How does an antibody grip a surface where exposed aromatic rings lie beside charged, polar loops? That is the challenge of this site on a cold-shock protein from Nocardia. Its strands display tryptophan, tyrosine and phenylalanine, while the neighbouring loops carry acids, bases and hydroxyl groups.

Target sequence: MPATAGEWRHGTVAWFNTEKGFGYLEPDDRTSPVFVDFRAIDTRGYKTLRPGQAVVFTTTITDRGPEAATVRPYPRPGTSGR

Starting antibody Fv: VH: QVQLQESGPGLVKPSETLSLTCTVSGFSDDFYSDHWVRQAPGKGLEWLGVIYHGGVTRYNTPFTSRLTISVDTSKNQFSLKLSSVTAADTAVYYCARGDIFTDYHWGQGTLVTVSS VL: EIVLTQSPDFQSVTPKEKVTITCRASQSVSTLLHWYQQKPDQSPKLLIKHASTLESGIPSRFSGSGSGTDFTLTINSLEAEDAATYYCQQSYRYPWTFGQGTKLEIK

Computed backbone of the complex, before any changes:
């Protein structure tokens, strides 16, 4: 379970550069893309994401616009692994 | 220096498909969003849609059945196709590319007239 | 969809005066509200991004303020070259939308 209750949102990874460690999430609710830095990725091991990967995440607003505070992989039943 | 240039036919017959290409030069970032915006003569700006690096698209609601935005990364180009056009689709069409800081680079626009 | 309503639609202004244009969003757009200037036969030109950040190369007489639903573009000491149409635009939620525009004319 996430450590914080509240506004966890569903989305997919639009793009992620593993060398530079940043990318963007496309929220399911059609808000604008959310910047993600690798430091926000809440997984064990190497912090990376793949395009099309289903995630859940929390958002904060910065001077760059929406940015992920925490991101976790969250495979959807029947859509992951296709 | 980033430059965007629209190209395509300036006259399209009703019911046909409007097709435009935007060529981008001088842009080196690895993530960007490619937009089409139009403006009917004497009217305001209307956002049509976007394609992100990686292929995710979003279209303005009235256009979801008629609009396709696509990219050819090998040519640094992105394109607009708008099917079943009418006189209401007569407008200046702008392409634009944005980075993560909402700095937008705009083309100079191209007028497309829909007339029989 | 988020509707942006600008006020006024038109304003005829004497040079050197202060001009205030407002943009009201139908729901919060946080600070993801931007201002464009468009002169006849030209592409839109970004003036202010993220509600209040002046774009590089834009004169300091332009400023923006607001967050949430209520935003203001201010031109301090209007110059003749400021005659144009001004648009607000939100990037908070798709579809991205523009206000209907505010046309400024010089008396």
């Amino acid at each position: 379970m996430p450590a914080t209750a509240g506004e966890w949102r569903h989305g997919t990874v639009a793009w992620f550069n593993t060398e530079k460690g940043f990318g963007y999430l496309e929220p399911d609710d059609r808000t604008s893309p959310v910047f993600v830095d690798f430091r926000a990725i809440d997984t064990r091991g190497y912090k990376t994401l793949r395009p099309g990967q289903a995630v859940v995440f929390t958002t904060t607003i910065t001077d760059r616009g929406p940015e992920a505070a925490t991101v976790r992989p969250y495979p959807r039943p029947g859509t992951s692994g296709r | 220096q980033v430059q965007l240039q629209e190209s395509g036919p300036g006259l399209v017959k009703p019911s046909e498909t409007l097709s435009l290409t935007c060529t981008v030069s001088g842009f080196s970032d690895d993530f960007y969003s490619d937009h089409w915006v139009r403006q009917a003569p004497g009217k305001g700006l209307e956002w049509l849609g976007v394609i992100y690096h990686g292929g995710v698209t979003r279209y303005n609601t009235p256009f979801t059945s008629r609009l396709t935005i696509s990219v050819d990364t090998s040519k640094n180009q992105f394109s607009l196709k708008l099917s079943s056009v009418t006189a209401a689709d007569t407008a200046v069409y702008y392409c634009a590319r944005g980075d993560i800081f909402t700095d937008y680079h705009w083309g100079q626009g191209t007028l497309v007239t829909v007339s029989s | 969809e988020i509707v942006l309503t600008q006020s006024p639609d038109f304003q005829s202004v004497t040079p050197k005066e202060k001009v205030t244009i407002t943009c009201r969003a139908s729901q919060s757009v946080s600070t993801l509200l931007h201002w464009y200037q468009q002169k006849p036969d030209q592409s839109p030109k970004l003036l202010i991004k993220h509600a209040s950040t002046l774009e590089s190369g834009i004169p300091s007489r332009f400023s923006g303020s607001g967050s949430g639903t209520d935003f203001t573009l201010t031109i301090n000491s209007l110059e003749a070259e400021d005659a144009a149409t001004y648009y607000c635009q939100q990037s908070y939620r798709y579809p991205w939308t523009f206000g209907q525009g505010t046309k400024l004319e010089i008396k």

Numbering runs sequentially along each chain and follows no antibody scheme. At the start, the heavy chain covers the target's aromatic strands, and the light chain meets target D29 to P33 and D63 to P66. Nothing here is measured: every structure and outcome is computed by a model that predicts structures.

Problem: What does the heavy-chain swap H53V, in CDR-H2, do to the starting design?

Solution: It is predicted to boost binding. The histidine rests against target W15 and hydrogen-bonds to it. Valine gives up that bond but stays against the ring, and its backbone bonds to target Y24. A compact nonpolar side chain may let the loop settle better on the aromatic surface, even though heavy-chain V56 loses touch with target A14 and E26. H53V is carried forward.

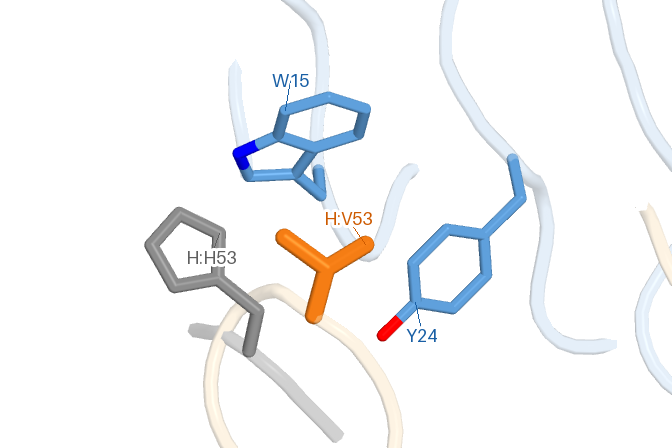
Heavy-chain H53V, with the old side chain in gray, the new one in orange and target W15 and Y24 in blue. In every panel, a dashed line is a polar contact in that particular model; some don't hold up in repeat predictions, and the text doesn't count them.

Problem: How does light-chain S30V, in CDR-L1, compare with the best design so far?

Solution: Predicted binding is about the same. Neither serine nor valine keeps a steady hold on the target, so the added nonpolar surface seems to have little to cover. The swap is not kept.

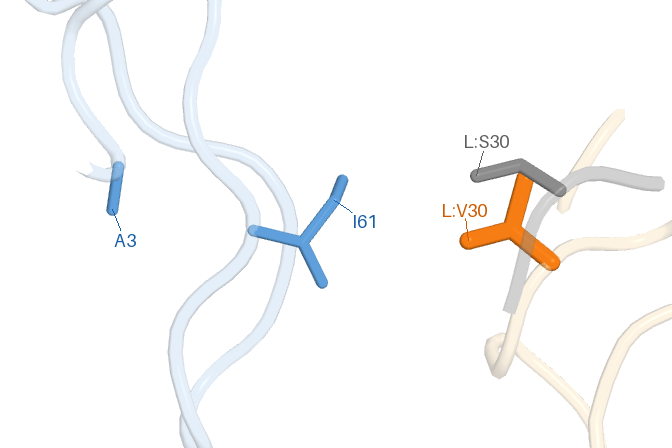
Light-chain S30V, shown with target A3 and I61.

Problem: What follows from heavy-chain F31I, in CDR-H1?

Solution: The modelled interface improves. Phenylalanine lies against target W15, F22 and Y24, and isoleucine keeps these while reaching target G23 and F35. Nearby, heavy-chain V53 and I100 gain packing against target Y24. A branched aliphatic group probably fits among the target's rings better than another flat ring does. F31I joins H53V in the best design so far.

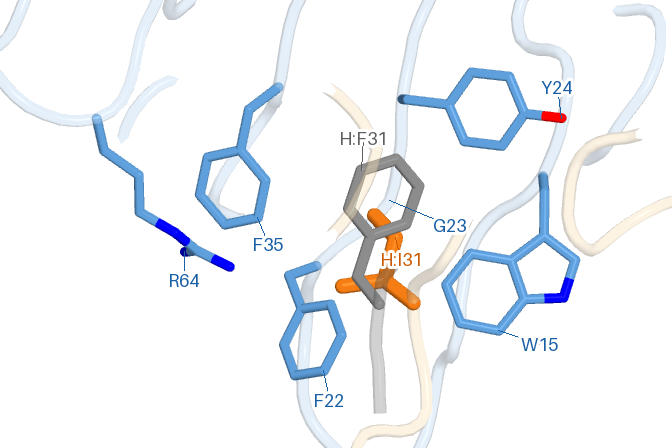
Heavy-chain F31I among target W15, F22, G23, Y24 and F35.

Problem: How does the mutant with heavy-chain F101T, in CDR-H3, fare?

Solution: It underperforms in silico by a wide margin. Phenylalanine covers target P33, V34 and P66, a nonpolar patch that a small, polar threonine is unlikely to span. The model cannot place this mutant on the target with confidence, so its contacts are unknown and the loss of an anchor is only an inference. Phenylalanine stays.

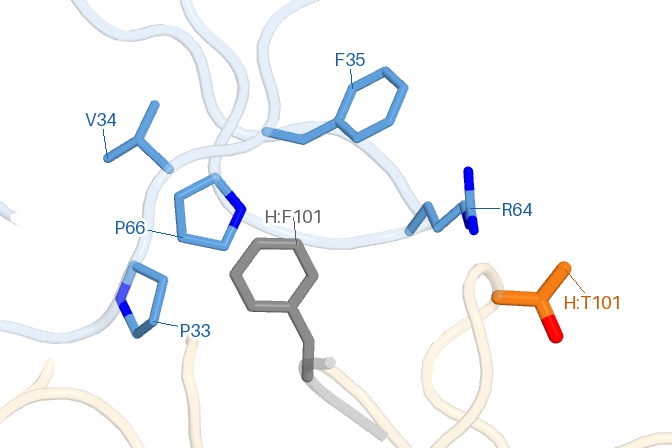
Heavy-chain F101T laid onto the earlier design's pose, with target P33, V34, F35, R64 and P66.

Problem: What is the effect of heavy-chain D99N, also in CDR-H3?

Solution: The mutant is about level by the score. Aspartate only grazes target R64, and neutral asparagine has no lasting target contact. The negative charge apparently contributes little, despite the nearby arginine. Aspartate is retained.

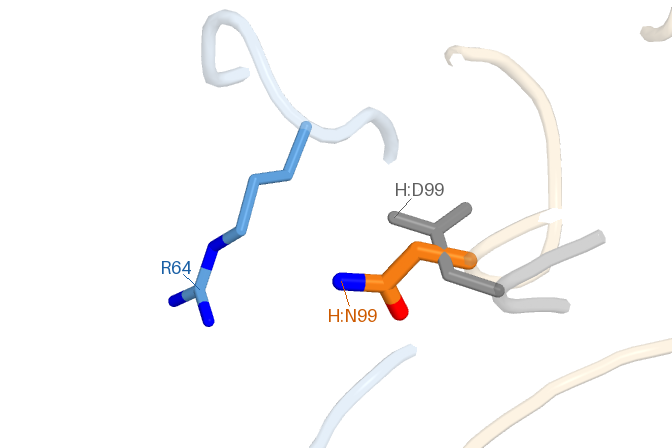
Heavy-chain D99N, shown with target R64.

Problem: What happens with light-chain R93W, in CDR-L3?

Solution: Predicted binding hardly moves. Arginine's hydrogen bond to the backbone of target D29 gives way to tryptophan leaning on target T31. Light-chain Y94 gains a backbone bond to target R30, while the heavy chain loses some packing on target Y24 and P33. The gains and losses may cancel, and the swap is set aside.

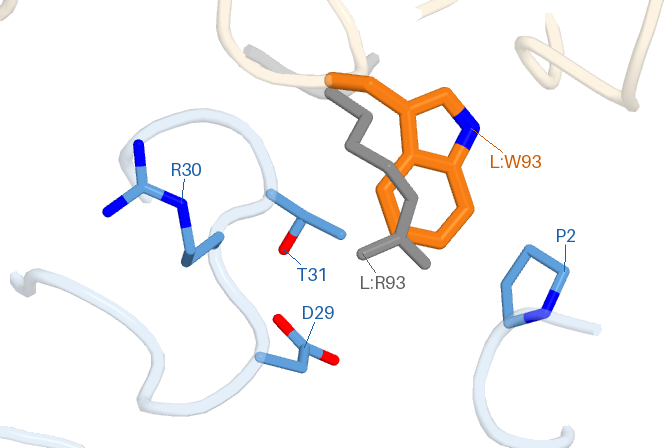
Light-chain R93W with target D29, R30 and T31.

Problem: Where does heavy-chain Y52V, in CDR-H2, stand against the best design so far?

Solution: It is inferior by the score. Tyrosine spans target Y24 and P33, whereas valine reaches only Y24, and heavy-chain I31 slips off that same target ring. The longer aromatic side chain seems useful for bridging the strand and the loop proline. Tyrosine remains.

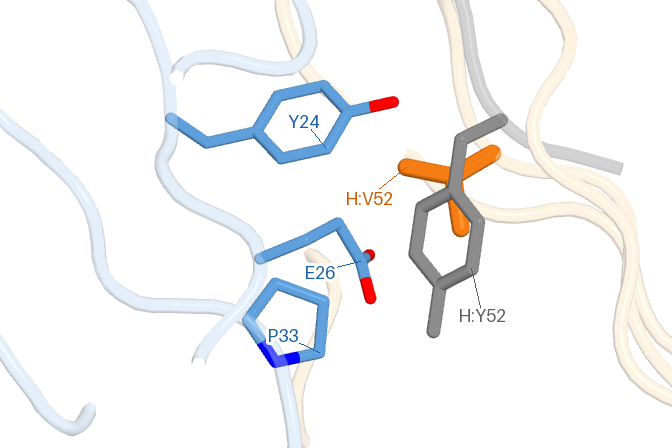
Heavy-chain Y52V with target Y24, E26 and P33.

Problem: What does light-chain W96E, in CDR-L3, do?

Solution: It is predicted to impair binding severely. Tryptophan hydrogen-bonds to target S32, but glutamate finds no stable partner. Backbone bonds from light-chain S91 and Y92 to that serine also disappear, as does the packing of heavy-chain F101 on target P33. The large ring may brace its neighbours, and an unpaired charge would be costly to shield from water. The swap is dropped.

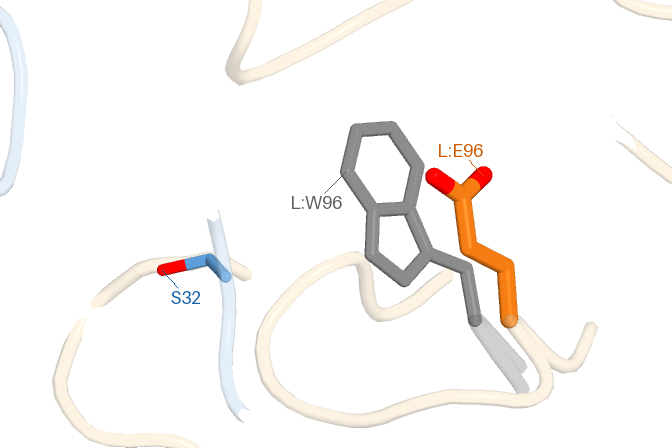
Light-chain W96E, shown with target S32.

Problem: How does heavy-chain R58Q, in CDR-H2, perform?

Solution: It roughly matches the best design so far in silico. Arginine forms a salt bridge with target E26, while glutamine merely brushes target E26 and R30. The bridge may be worth little overall, perhaps because it also brings a positive charge near target R30. Arginine stays in place.

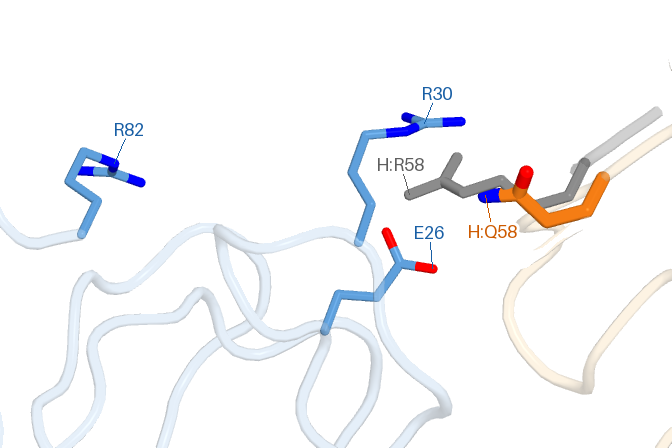
Heavy-chain R58Q with target E26 and R30.

Problem: What comes of light-chain L32I, in CDR-L1?

Solution: The modelled interface is about as good as before. Leucine and isoleucine both sit against target P66, and this contact seems indifferent to where the side chain branches. Leucine is kept.

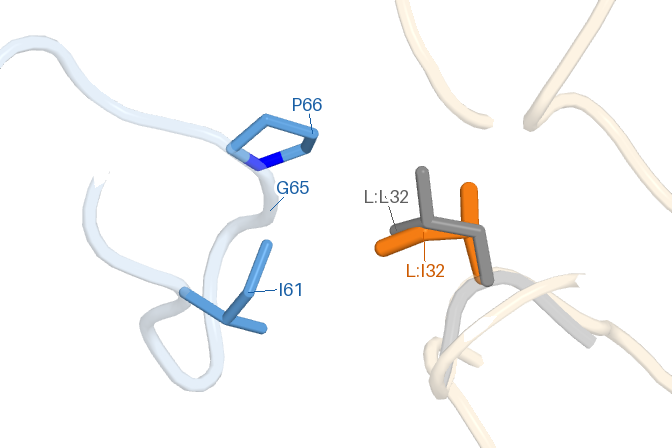
Light-chain L32I with target I61, G65 and P66.

Problem: How does the design respond to light-chain Y92G, in CDR-L3?

Solution: The modelled interface deteriorates sharply. Tyrosine presses against target T31 while its backbone hydrogen-bonds with target S32. Glycine preserves the backbone-to-backbone bond, but loses the packing and the other bond to that serine. Removing the ring probably both uncovers the threonine and loosens the binder's loop. The swap is discarded.

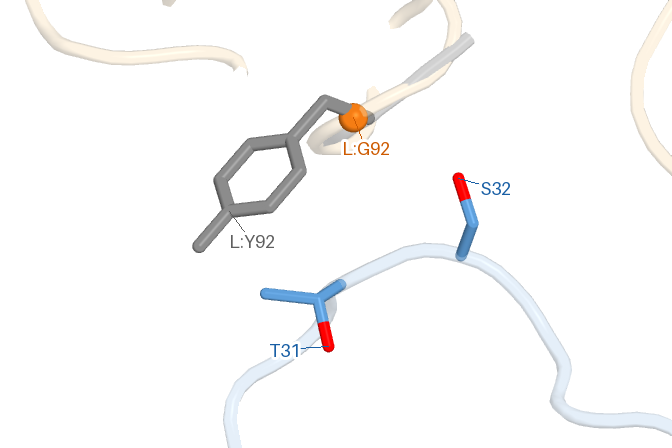
Light-chain Y92G with target T31 and S32.

Problem: What is predicted for heavy-chain V53F, in CDR-H2?

Solution: This mutant is far inferior by the score. Phenylalanine keeps valine's contacts with target W15 and Y24, including the backbone bond, so its own contacts do not explain the result. Elsewhere, heavy-chain D30 stops packing against target K20 and F22, and heavy-chain V56 leaves target E26. The bulky ring may push its neighbours away, which would fit valine also outperforming histidine here. Valine is retained.

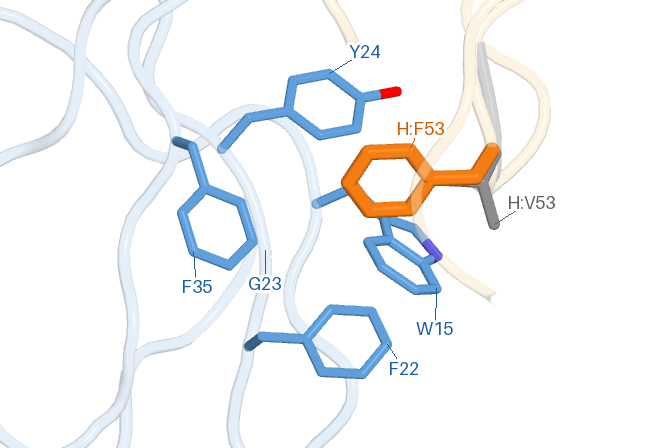
Heavy-chain V53F, with the old binder laid onto the new pose beside target W15, F22, G23, Y24 and F35.

Problem: What does heavy-chain I100L, in CDR-H3, change?

Solution: The mutant outperforms the best design so far in silico. Isoleucine touches target Y24 and P33, and leucine adds target F35. Branching farther from the backbone may carry its methyl groups closer to that ring. This apparently outweighs some losses: heavy-chain I31 and V53 no longer pack against target Y24, and light-chain S91 loses its bond to target S32. I100L is carried forward with H53V and F31I.

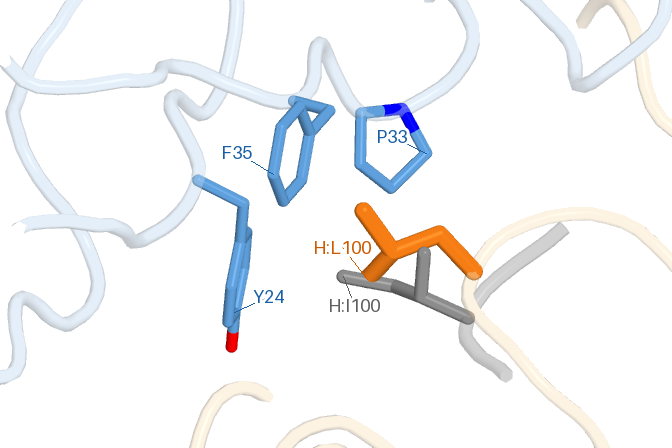
Heavy-chain I100L with target Y24, P33 and F35.

Problem: How does heavy-chain G54D, in CDR-H2, fare?

Solution: It is predicted to diminish binding greatly. Glycine only skims target A14, W15 and Y24. Aspartate lies against both rings and hydrogen-bonds to target Y24, but heavy-chain V53 loses its backbone bond to that residue. Heavy-chain L100 also leaves target P33, and heavy-chain F101 leaves target R64. A charged group wedged against the aromatic surface probably costs more than its new contacts return. Glycine stays.

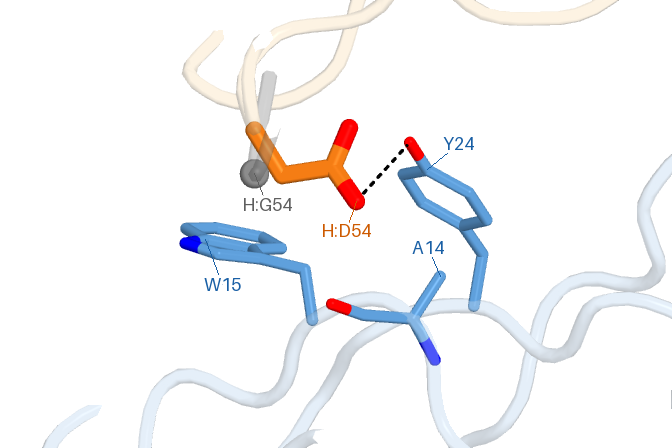
Heavy-chain G54D with target A14, W15 and Y24.

Problem: What is the outcome of heavy-chain R58V, in CDR-H2?

Solution: The mutant underperforms in silico. In the best design so far, arginine pairs with target E26 and lies along target R30 despite their like charges. Valine makes only glancing contact with target R30. Since glutamine gives up the salt bridge at no clear cost, length or polarity may matter more than charge, although the two swaps are made in slightly different designs. Arginine is kept.

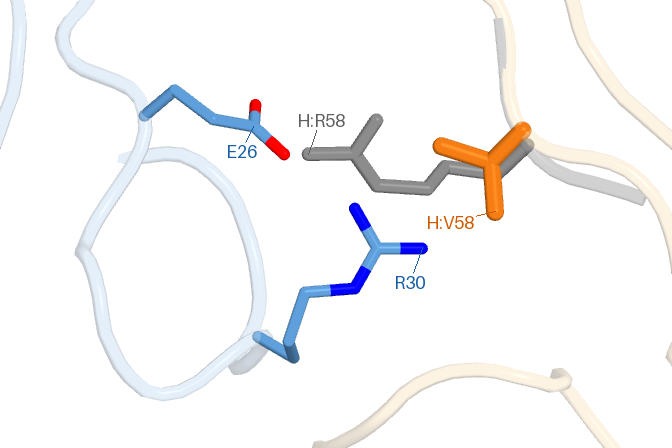
Heavy-chain R58V with target E26 and R30.

Problem: What follows from light-chain L32Q, in CDR-L1?

Solution: Predicted binding is essentially unchanged. Glutamine keeps leucine's contact with target P66 and adds a hydrogen bond to target S32. That bond may only repay the cost of taking the amide out of water. The swap is not adopted.

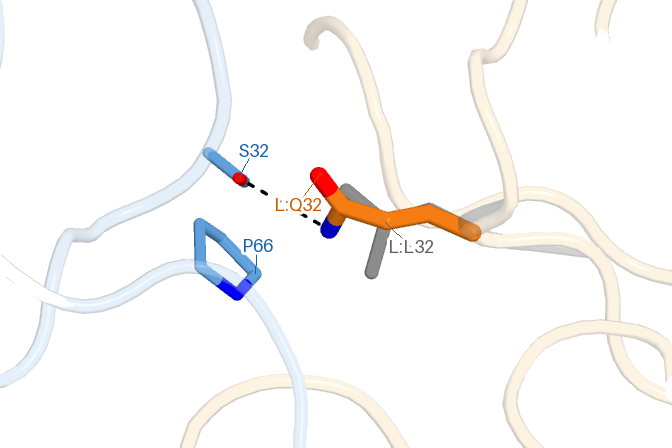
Light-chain L32Q with target S32 and P66.

Problem: How does light-chain S30V perform once heavy-chain F31I/I100L is also present?

Solution: By the score, it is about even with the best design so far. Serine now lies at the edge of target I61, and valine makes fuller contact with it. This small nonpolar patch seems too peripheral to matter much, and serine remains.

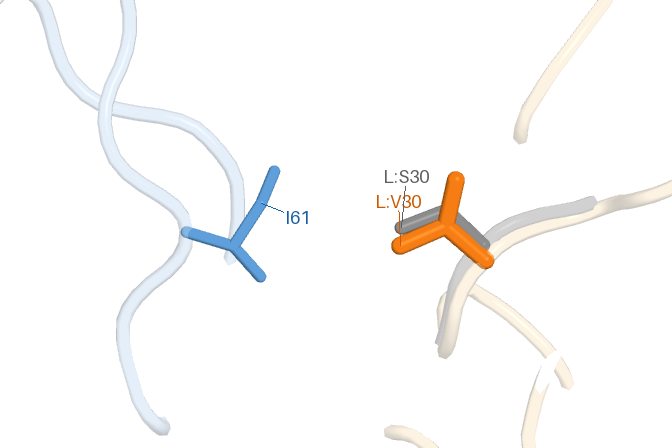
Light-chain S30V, shown with target I61.

The best design overall carries heavy-chain F31I/H53V/I100L and an unchanged light chain. It is far superior to the start by the score, and its interface is predicted with confidence.

Final sequence: VH: QVQLQESGPGLVKPSETLSLTCTVSGFSDDIYSDHWVRQAPGKGLEWLGVIYVGGVTRYNTPFTSRLTISVDTSKNQFSLKLSSVTAADTAVYYCARGDLFTDYHWGQGTLVTVSS VL: EIVLTQSPDFQSVTPKEKVTITCRASQSVSTLLHWYQQKPDQSPKLLIKHASTLESGIPSRFSGSGSGTDFTLTINSLEAEDAATYYCQQSYRYPWTFGQGTKLEIK

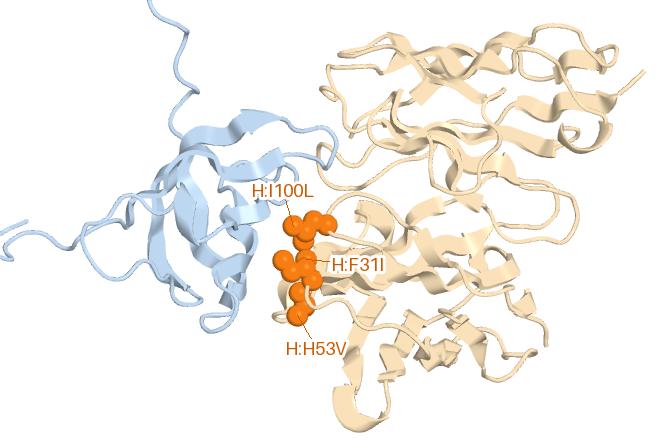
The whole final complex, with the target in pale blue, the binder in pale orange and the side chains that differ from the start as orange spheres.

What, then, does this target want from a binder? Over target W15, F22, Y24 and F35, the predictions favor branched aliphatic side chains: isoleucine at heavy-chain 31, valine at 53 and leucine at 100. Shape appears to count as much as hydrophobicity, since even isomers differ at heavy-chain 100.

Around target T31 to P33 and P66, the predictions favor keeping the large rings of heavy-chain Y52 and F101 and light-chain Y92, along with the backbone hydrogen bonds from CDR-L3. They also favor light-chain W96, perhaps as a support, since it has no steady target contact in the final model. Near target E26 and R30, a long polar side chain suits heavy-chain 58. Heavy-chain 99 and light-chain 30, 32 and 93 tolerate the swaps tried, without predicted gain.

The predictions argue against shrinking those aromatic supports, placing a ring at heavy-chain 53, or putting an acid at heavy-chain 54 or light-chain 96. An added contact or hydrogen bond does not by itself improve predicted binding, so each swap is best judged together with what its neighbours gain and lose.